Scientist: The surface this binder covers is almost entirely helical, with greasy and aromatic side chains set among many charged and polar ones. The target is a lysozyme inhibitor LprI family protein from Nostocales, perhaps one domain of it, and the binder is an antibody Fv.

Target sequence: MNVCTQLSYQNADQKLNQVYQQLLPKLEKSRRQKLIFAQQAWIKFRDTSCEFEKSRYEQGSIVATVYLTCLEKTTKQRTQQLQEYLKPDP

Starting design, heavy chain then light chain: VH: EVQLVESGAEVKKPGSSVKVSCKASGGNFGDYAYSWVRQAPGQGLEWMGGIITYEGLTNYAQKFQGRVTITADRSTSTVYMELSGLRSEDTAVYYCARSGSAYSPGLIGLWGRGTLVTVSS VL: QSVLTQPPSASGTPGQRVTISCSGSSSNIGSYGVYWYQQLPGTAPKLLIYRSIIRPSGVPDRFSGSKSGTSASLAISGLRSEDEADYYCATWDDSLSAVVFGGGTKLTVL

Predicted complex (target, then binder):
């Protein structure tokens, strides 16, 4: 198991949760449930996408590294998407 | 240190209701979703439902739909589970559990100590 | 009958490696990361593995998880007497809109 890769994902996950918590109270109530449902759908997207990435490999430590790297990248991408909603309009 | 403390053990008659409370310490109550999970004596774990506390949005396992109500009180950092129409097969330890996420109850990371509910005539 | 299938028991001697399987379907393990819980006798469950492979802080590195297709596995290397416990796998199931657990595996250390 790659301890550095696991920690990188955990840090990305913590950041996503922080951005989500900053965004949720700024939304009108009707939009909050839509964000919650979007996050739940995104969990499935992340997990299935990373199984797809991992499927290029059958075994060994590379499989865990590929999977964790994918979790980190998709999580950072989602964080960036949510951060755009915190920005004021131009 | 974050802890989940359920209310004390109860003995109930068939056909009655029970309401179990779960107090969350640590000050970040609204940042998490919560679940209720039960375990009958000598048996496995069974998810009953969960709540996204910030919105009060609930999801219940089909087996308990219509009998279970999960609520949250942010002012007291407490989650509640009420189960009605009790039967002897509802005798179980009831666990409060905290998700690692604010938007999905299914990512259970932290468990309470559990509380025994006994249904007997 | 559990949605996720685990062997009801497993055993090993100290120092050995044991594995515990968890079989599901495309609506659960095939779609979502898998969680593993350890339940010591008389205690509440404790998280061992999340997202199929990640150990939370404080869990020894002799515990490891893996997932392939619709199956997951928990491996315990360097088995110790304190590992004697019930082990449960869990994940979300889309068809049931619920968390589903395996039936549990009772691990005996001989």
């Amino acid at each position: 198991m790659n301890v550095c890769t696991q920690l990188s994902y955990q840090n990305a996950d913590q950041k996503l949760n922080q951005v989500y918590q900053q965004l949720l109270p700024k939304l009108e109530k009707s939009r909050r449930q839509k964000l919650i449902f979007a996050q739940q759908a995104w969990i499935k997207f992340r997990d299935t996408s990373c199984e797809f990435e991992k499927s290029r490999y059958e075994q060994g430590s590379i499989v865990a590294t590929v999977y964790l790297t994918c979790l980190e990248k998709t999580t950072k991408q989602r964080t960036q998407q949510l951060q755009e909603y915190l920005k004021p309009d131009p | 240190e974050v802890q989940l403390v359920e209310s004390g053990a109860e003995v109930k008659k068939p056909g009655s209701s029970v309401k179990v409370s779960c107090k969350a310490s640590g000050g970040n109550f609204g940042d998490y979703a919560y679940s209720w999970v039960r375990q009958a004596p000598g048996q496995g774990l069974e998810w009953m439902g969960g709540i996204i506390t910030y919105e009060g949005l609930t999801n219940y396992a089909q087996k308990f739909q219509g009998r279970v109500t999960i609520t949250a009180d942010r002012s007291t950092s407490t989650v509640y589970m009420e189960l009605s129409g009790l039967r002897s097969e509802d005798t179980a330890v009831y666990y409060c559990a905290r998700s690692g996420s604010a938007y999905s109850p299914g990512l259970i990371g932290l468990w309470g100590r559990g509380t025994l509910v006994t249904v007997s005539s | 009958q559990s949605v996720l299938t685990q062997p009801p028991s497993a055993s090993g001697t100290p120092g050995q490696r044991v594995t515990i399987s968890c079989s599901g379907s495309s609506s659960n393990i095939g779609s979502y990361g898998v969680y593993w819980y350890q339940q010591l006798p008389g205690t509440a469950p404790k998280l061992l593995i999340y997202r199929s492979i990640i150990r939370p802080s404080g869990v020894p590195d002799r515990f490891s998880g893996s997932k392939s297709g619709t199956s997951a596995s928990l491996a315990i290397s360097g088995l110790r007497s304190e590992d004697e416990a019930d082990y449960y796998c869990a994940t979300w199931d889309d068809s049931l809109s619920a968390v589903v657990f395996g039936g549990g595996t009772k691990l005996t250390v001989l």

How does the starting design sit there?

Colleague: I'll use H: and L: for the binder's chains, numbered sequentially along each; residues without a prefix are the target's. The heavy chain covers Tyr20, Gln21, Leu24, Arg32, Ile36 and Phe37. The light chain covers Gln6, Tyr9, Lys44, Asp47, Glu51 and Tyr67. Structures and outcomes here all come from computation on modelled interfaces, not from experiment, so whether any design really binds is unknown. Each set of edits is made on the template, the best design so far, and joins it only if the result ranks better.

Scientist: Start with H:L57I + L:S31G, in heavy CDR2 and light CDR1. How does that design fare?

Colleague: It ranks far worse. H:Leu57 packs against Phe37, whereas H:Ile57 meets Gln33 instead. Trading a greasy neighbour for a polar one probably costs something. L:Gly31 keeps the slight contacts of L:Ser31, but L:Tyr32 next door loses Ile43. The two edits can't be separated.

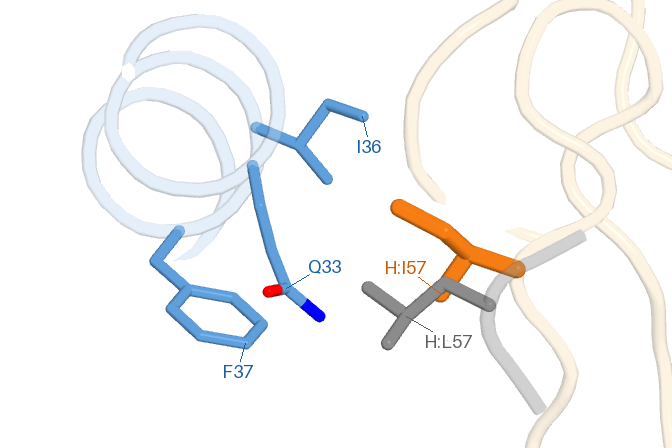
H:L57I near Gln33, Ile36 and Phe37, with the old side chain gray, the new one orange and the target's residues blue. The close-ups each come from a single predicted structure, whose polar contacts are dashed; some don't hold up in repeat predictions, and the text doesn't count them.

Scientist: Next, H:S104V + H:L107P in heavy CDR3, with L:Y32F in light CDR1?

Colleague: This design is predicted to bind worse. H:Val104 gains packing on Ile43, but H:Pro107 loses a slight contact there. L:Phe32 keeps Lys44 and gives up Ile43, while L:Gly33 loses its backbone hydrogen bond to Asp47. The new greasy contact apparently doesn't make up for those losses, though no single edit can be blamed.

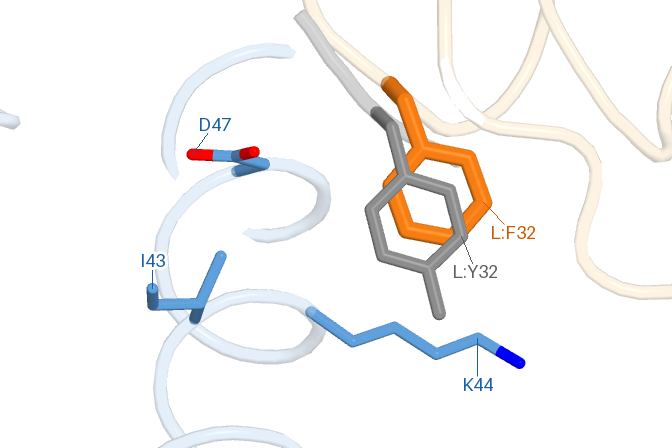
L:Y32F beside Ile43, Lys44 and Asp47.

Scientist: What about H:G100T + L:G33R + L:I53G?

Colleague: Far worse, by prediction. The model gives no trustworthy placement for the new residues, so only the old roles can be read. L:Ile53, in light CDR2, packs on Ala64, Tyr67 and Leu68, and glycine has no side chain to replace it. That is a likely cost, but the other two edits may share it.

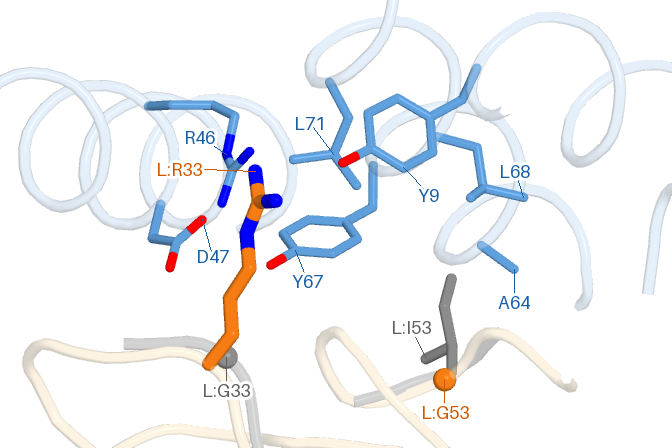
L:I53G and L:G33R, laid onto the earlier design's pose, near Tyr9, Arg46, Asp47, Ala64, Tyr67, Leu68 and Leu71.

Scientist: And H:E55N + H:Y103H + H:L107N, spread over heavy CDR2 and CDR3?

Colleague: That design is predicted to bind far more weakly. In the template, H:Glu55 forms a salt bridge with Arg32, and H:Tyr103 packs on Tyr20, Gln39 and Ile43. Asparagine carries no charge to pair with Arg32, a plausible part of the loss. The new contacts can't be read reliably, and the edits' shares are unknown.

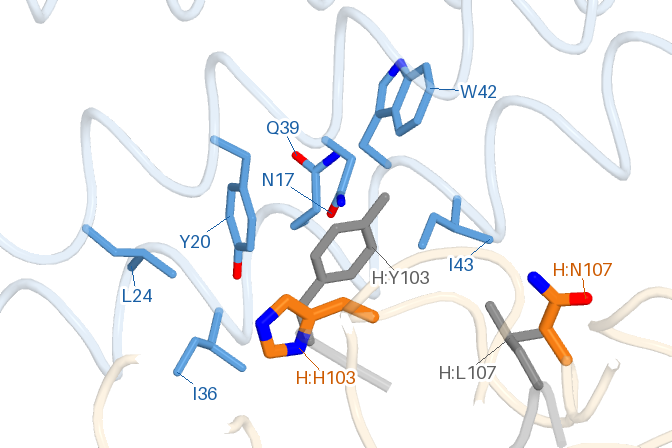
H:Y103H and H:L107N near Asn17, Tyr20, Leu24, Ile36, Gln39, Trp42 and Ile43.

Scientist: Now L:S31F + L:I54L, in light CDR1 and CDR2?

Colleague: It ranks far worse. L:Phe31 gains Lys44, yet L:Tyr32 loses Ile43 and L:Gly33 its bond to Asp47. L:Ile54 packs on Gln6, Tyr9 and Leu68; L:Leu54 keeps only Leu68 and adds Met1. The bulky L:Phe31 may disturb its neighbours, but the pair can't be untangled.

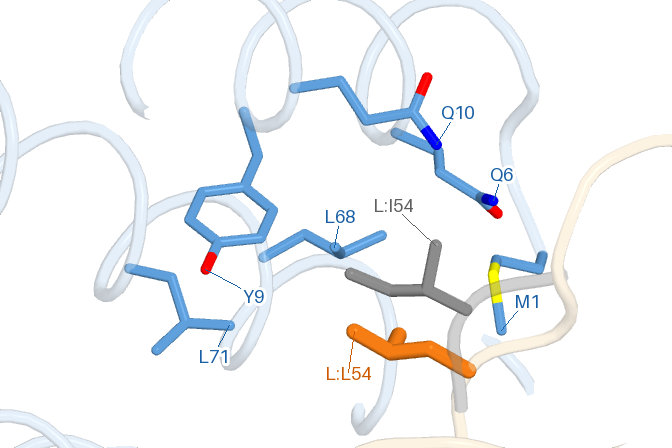
L:I54L near Met1, Gln6, Tyr9, Gln10, Leu68 and Leu71.

Scientist: Suppose L:I54L comes with H:L57F instead?

Colleague: This one is predicted to bind worse than the template. H:Phe57 reaches Gln33, Ile36 and Phe37, more than H:Leu57 does. L:Leu54 again loses Gln6 and Tyr9, and H:Asp31 loses its packing on Gln21. The lost light-chain contacts may outweigh the larger aromatic surface, though H:Phe57 itself could also be at fault.

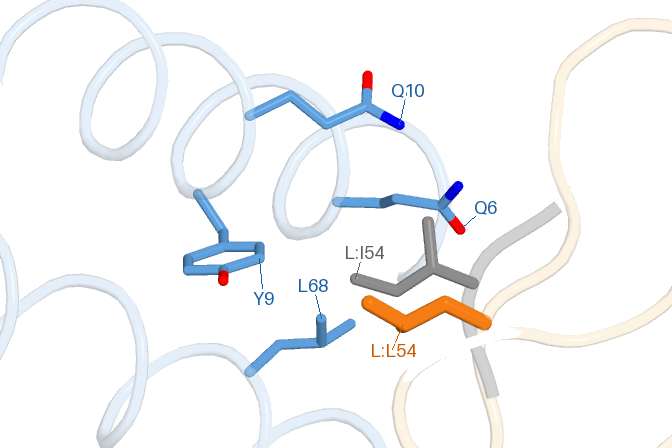
L:I54L near Gln6, Tyr9, Gln10 and Leu68.

Scientist: How about H:Y54H + L:I53R + L:D94N?

Colleague: Far worse again, in the predictions. H:Tyr54 packs on Leu24, Pro25 and Arg32, L:Ile53 on Ala64, Tyr67 and Leu68, and L:Asp94 forms a salt bridge with Lys44. L:Asn94 can't keep that charge pairing, one likely cost among three edits. The model is too unsure of the new side chains to show what replaces the old contacts.

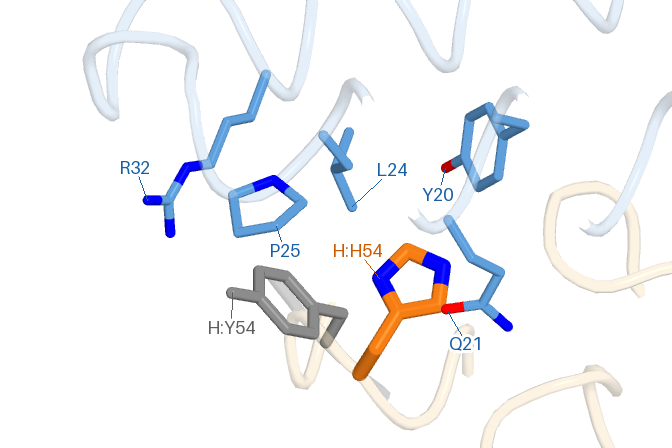
H:Y54H near Tyr20, Gln21, Leu24, Pro25 and Arg32.

Scientist: Then H:L57Y + L:I54K, both in CDR2 loops?

Colleague: The design is predicted to bind far more weakly. H:Leu57 sits on Phe37 and L:Ile54 on Gln6, Tyr9 and Leu68. Putting a charged lysine where isoleucine meets Leu68 is probably unfavorable. The modelled placement is unreliable, so neither edit's share is known.

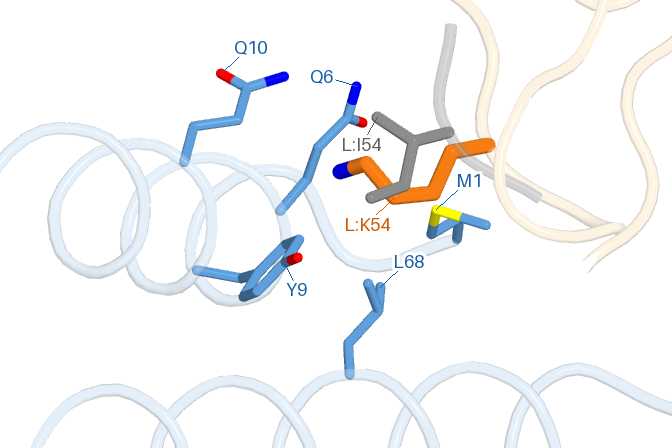
L:I54K near Met1, Gln6, Tyr9, Gln10 and Leu68.

Scientist: What does H:L57D + L:Y32S do?

Colleague: It ranks far worse. Both edits swap a large side chain for a smaller, polar one: H:Leu57 packs on Phe37, and L:Tyr32 on Ile43 and Lys44. Lost greasy contact is the natural inference, but the new pose is too uncertain to confirm it.

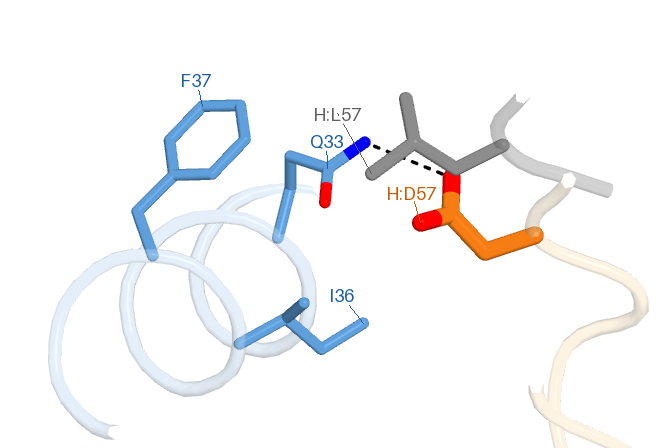
H:L57D near Gln33, Ile36 and Phe37.

Scientist: And H:L57D with L:Y32W + L:R51N?

Colleague: Worse than the template, by prediction. H:Asp57 makes a hydrogen bond to Gln33 but loses Phe37. L:Trp32 keeps Lys44 without Ile43. L:Asn51 loses the hydrogen bond and packing that L:Arg51 has with Tyr9, even though removing the arginine also removes a like charge near Arg46. The polar gain seems not to repay the lost packing, with three edits sharing the result.

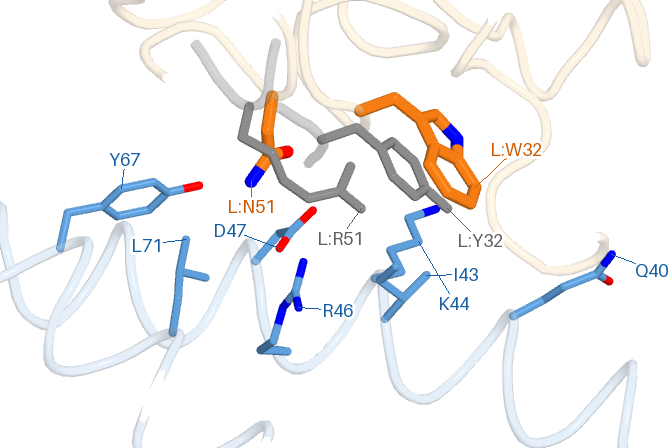
L:R51N and L:Y32W near Gln40, Ile43, Lys44, Arg46, Asp47, Tyr67 and Leu71.

Scientist: L:G30Y + L:Y32L changes light CDR1 alone. The outcome?

Colleague: That design is predicted to bind more weakly. L:Leu32 loses both Ile43 and Lys44, and L:Tyr30 gains only a slight touch on Glu51. L:Arg51 picks up a salt bridge with Asp47, but L:Gly33 loses its hydrogen bond there. Leucine is greasy but lacks tyrosine's ring, which may matter; L:G30Y could contribute too.

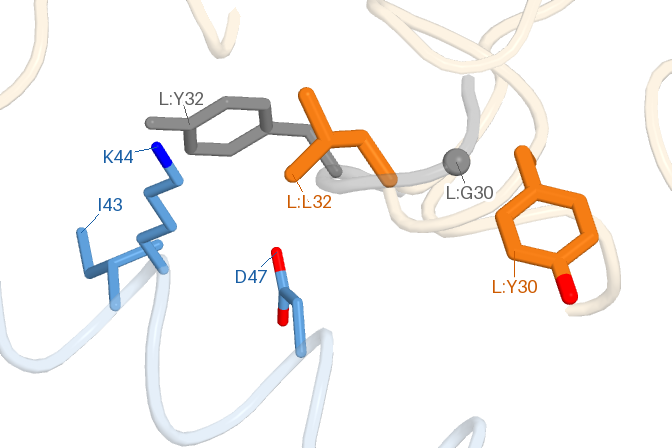
L:Y32L and L:G30Y near Ile43, Lys44 and Asp47.

Scientist: Try H:E55D + H:G109D + L:G33A.

Colleague: This design ranks better, so all three edits join the template. H:Asp55 keeps the negative charge, the salt bridge with Arg32 and the packing on Ile36. L:Ala33 keeps the backbone hydrogen bond to Asp47, and H:Asp109 has no steady contact with the target. H:Tyr54 even loses Pro25, so the contacts show what is preserved but not where the gain comes from.

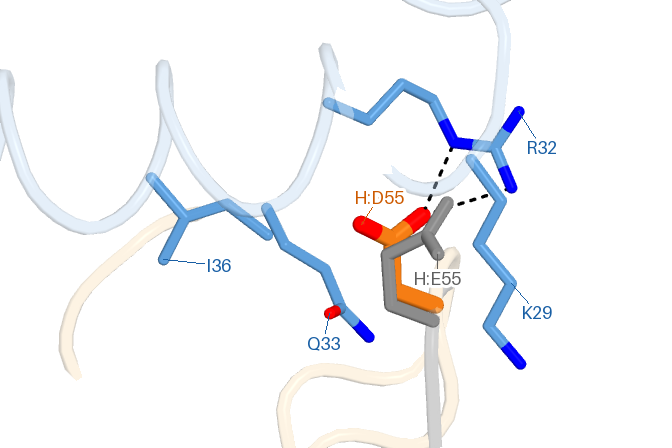
H:E55D near Lys29, Arg32, Gln33 and Ile36.

Scientist: With H:Asp55 now in place, what about H:D55Y + H:S104P?

Colleague: Far worse, according to the predictions. H:Tyr55 has no negative charge to offer Arg32, a likely cost. H:Pro104 replaces a serine that only grazes Gln40 and Ile43. No dependable pose emerges, and the edits come as a pair.

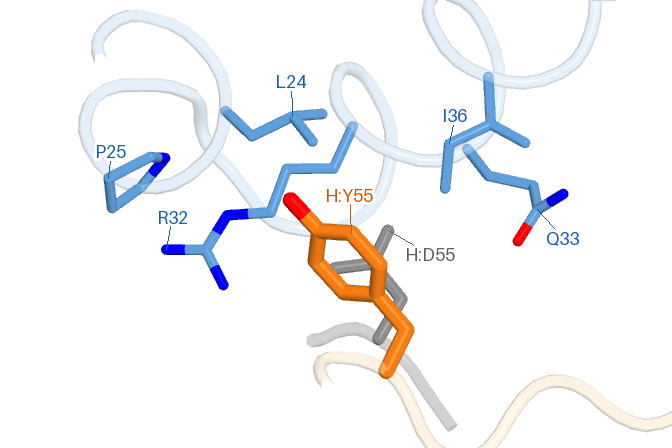
H:D55Y near Leu24, Pro25, Arg32, Gln33 and Ile36.

Scientist: Next is H:S101D + L:S52N, in heavy CDR3 and light CDR2.

Colleague: It is predicted to bind more tightly, and both edits enter the template. L:Asn52 hydrogen-bonds to Glu51 and Tyr67, where L:Ser52 only grazes Tyr67; those polar contacts may help. H:Asp101 lies near Asp13, a like charge that the contacts don't show to be useful. H:Gly100 also gains a backbone hydrogen bond to Asn17, so credit stays shared.

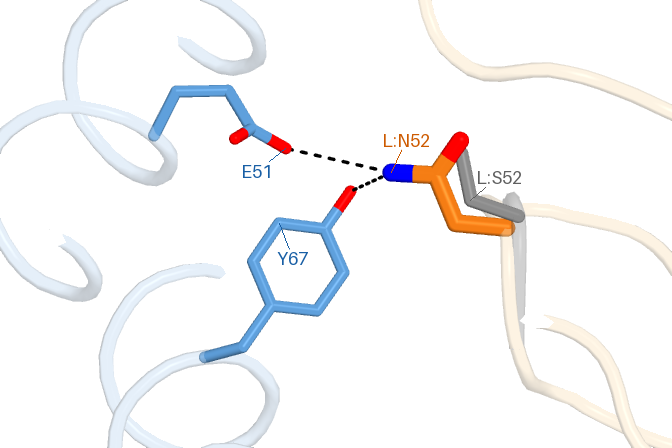
L:S52N near Glu51 and Tyr67.

Scientist: And H:D31P + H:G106S, from heavy CDR1 and CDR3?

Colleague: This design ranks better, and the template takes up both edits. H:Pro31 keeps the backbone hydrogen bond to Gln21 and adds packing on Leu24 and Pro25, a sensible swap of charge for greasy surface. H:Tyr103 also gains Leu16 and Trp42, and L:Arg51 a salt bridge with Asp13. H:Ser106 has no steady target contact, but its effect isn't isolated.

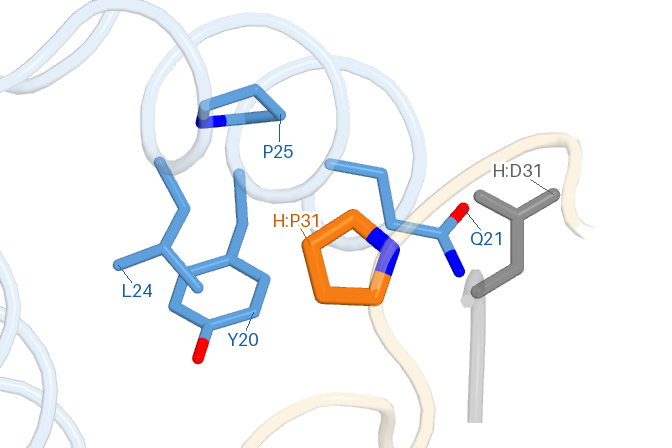
H:D31P near Tyr20, Gln21, Leu24 and Pro25.

Scientist: On that template, how does L:Y50T + L:I54N do?

Colleague: Its predicted binding is worse. L:Thr50 loses the hydrogen bond that L:Tyr50 makes to Gln10. L:Asn54 makes one to Gln10 but drops the packing on Gln6, Tyr9 and Leu68. One polar contact probably doesn't repay that greasy surface, though both edits may matter.

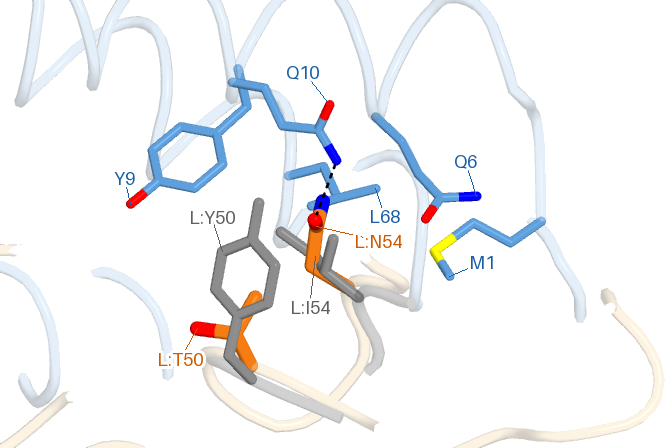
L:I54N and L:Y50T near Met1, Gln6, Tyr9, Gln10 and Leu68.

Scientist: What if H:P31D + H:D101N reverts one position and neutralizes the other?

Colleague: The design ranks worse. H:Asp31 keeps Gln21 but loses Leu24, Pro25 and the backbone hydrogen bond. H:Asn101 removes the like charge near Asp13, yet H:Ala102 loses its own backbone bond to Asn17. The lost packing at position 31 is a plausible cause, not an isolated one.

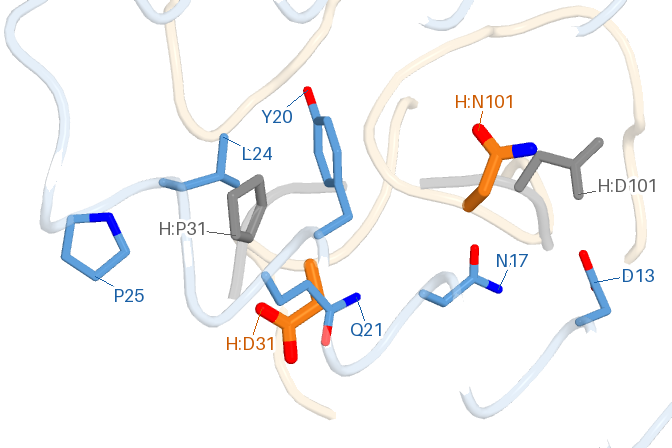
H:P31D and H:D101N near Asp13, Asn17, Tyr20, Gln21, Leu24 and Pro25.

Scientist: So which design is best overall?

Colleague: The template with H:D31P + H:E55D + H:S101D + H:G106S + H:G109D + L:G33A + L:S52N. It is predicted to bind far better than the starting design.

Final design, heavy chain then light chain: VH: EVQLVESGAEVKKPGSSVKVSCKASGGNFGPYAYSWVRQAPGQGLEWMGGIITYDGLTNYAQKFQGRVTITADRSTSTVYMELSGLRSEDTAVYYCARSGDAYSPSLIDLWGRGTLVTVSS VL: QSVLTQPPSASGTPGQRVTISCSGSSSNIGSYAVYWYQQLPGTAPKLLIYRNIIRPSGVPDRFSGSKSGTSASLAISGLRSEDEADYYCATWDDSLSAVVFGGGTKLTVL

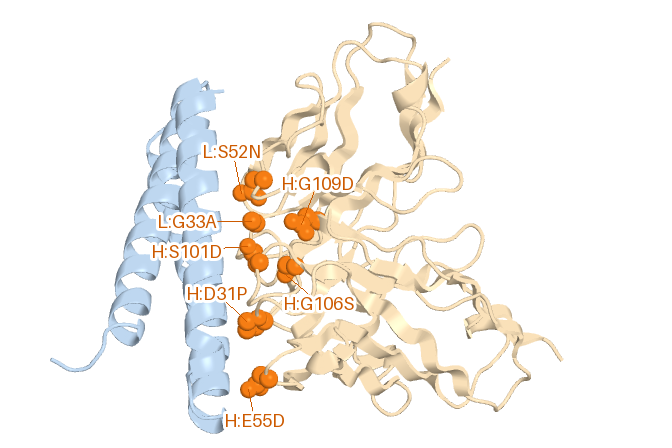
The whole final complex, target pale blue and binder pale orange, with side chains that differ from the start as orange spheres.

Scientist: What, then, does this target want from a binder?

Colleague: The predictions favor greasy side chains at three light- and heavy-chain positions. L:Ile54 serves Gln6, Tyr9 and Leu68, and leucine, lysine and asparagine all rank worse there. H:Leu57 serves Phe37, and isoleucine, phenylalanine, tyrosine and aspartate do no better. L:Ile53 serves Ala64, Tyr67 and Leu68, where glycine and arginine fail. Every one of those tests had companion edits, so these are leanings, not proofs.

Aromatic residues suit L:Tyr32, against Ile43 and Lys44, and H:Tyr103, across Tyr20, Trp42 and Ile43. At L:32, even phenylalanine and tryptophan rank worse, so tyrosine itself seems preferred. H:Pro31 is favored over aspartate in both directions tried, beside Leu24 and Pro25.

Charge matters too. An acid at H:55 is favored near Arg32, with aspartate in the best design, though its final pose shows a hydrogen bond to Gln33 rather than that salt bridge. L:Asp94 pairs with Lys44, and L:Asn52 adds hydrogen bonds to Glu51 and Tyr67. H:Asp101 is kept despite nearby Asp13, for reasons the contacts leave open.

What to avoid, then, is putting polar or charged groups where the greasy contacts sit, removing the acid at H:55, or assuming that more contacts mean a better design: H:Phe57 gains several, and its design still ranks worse.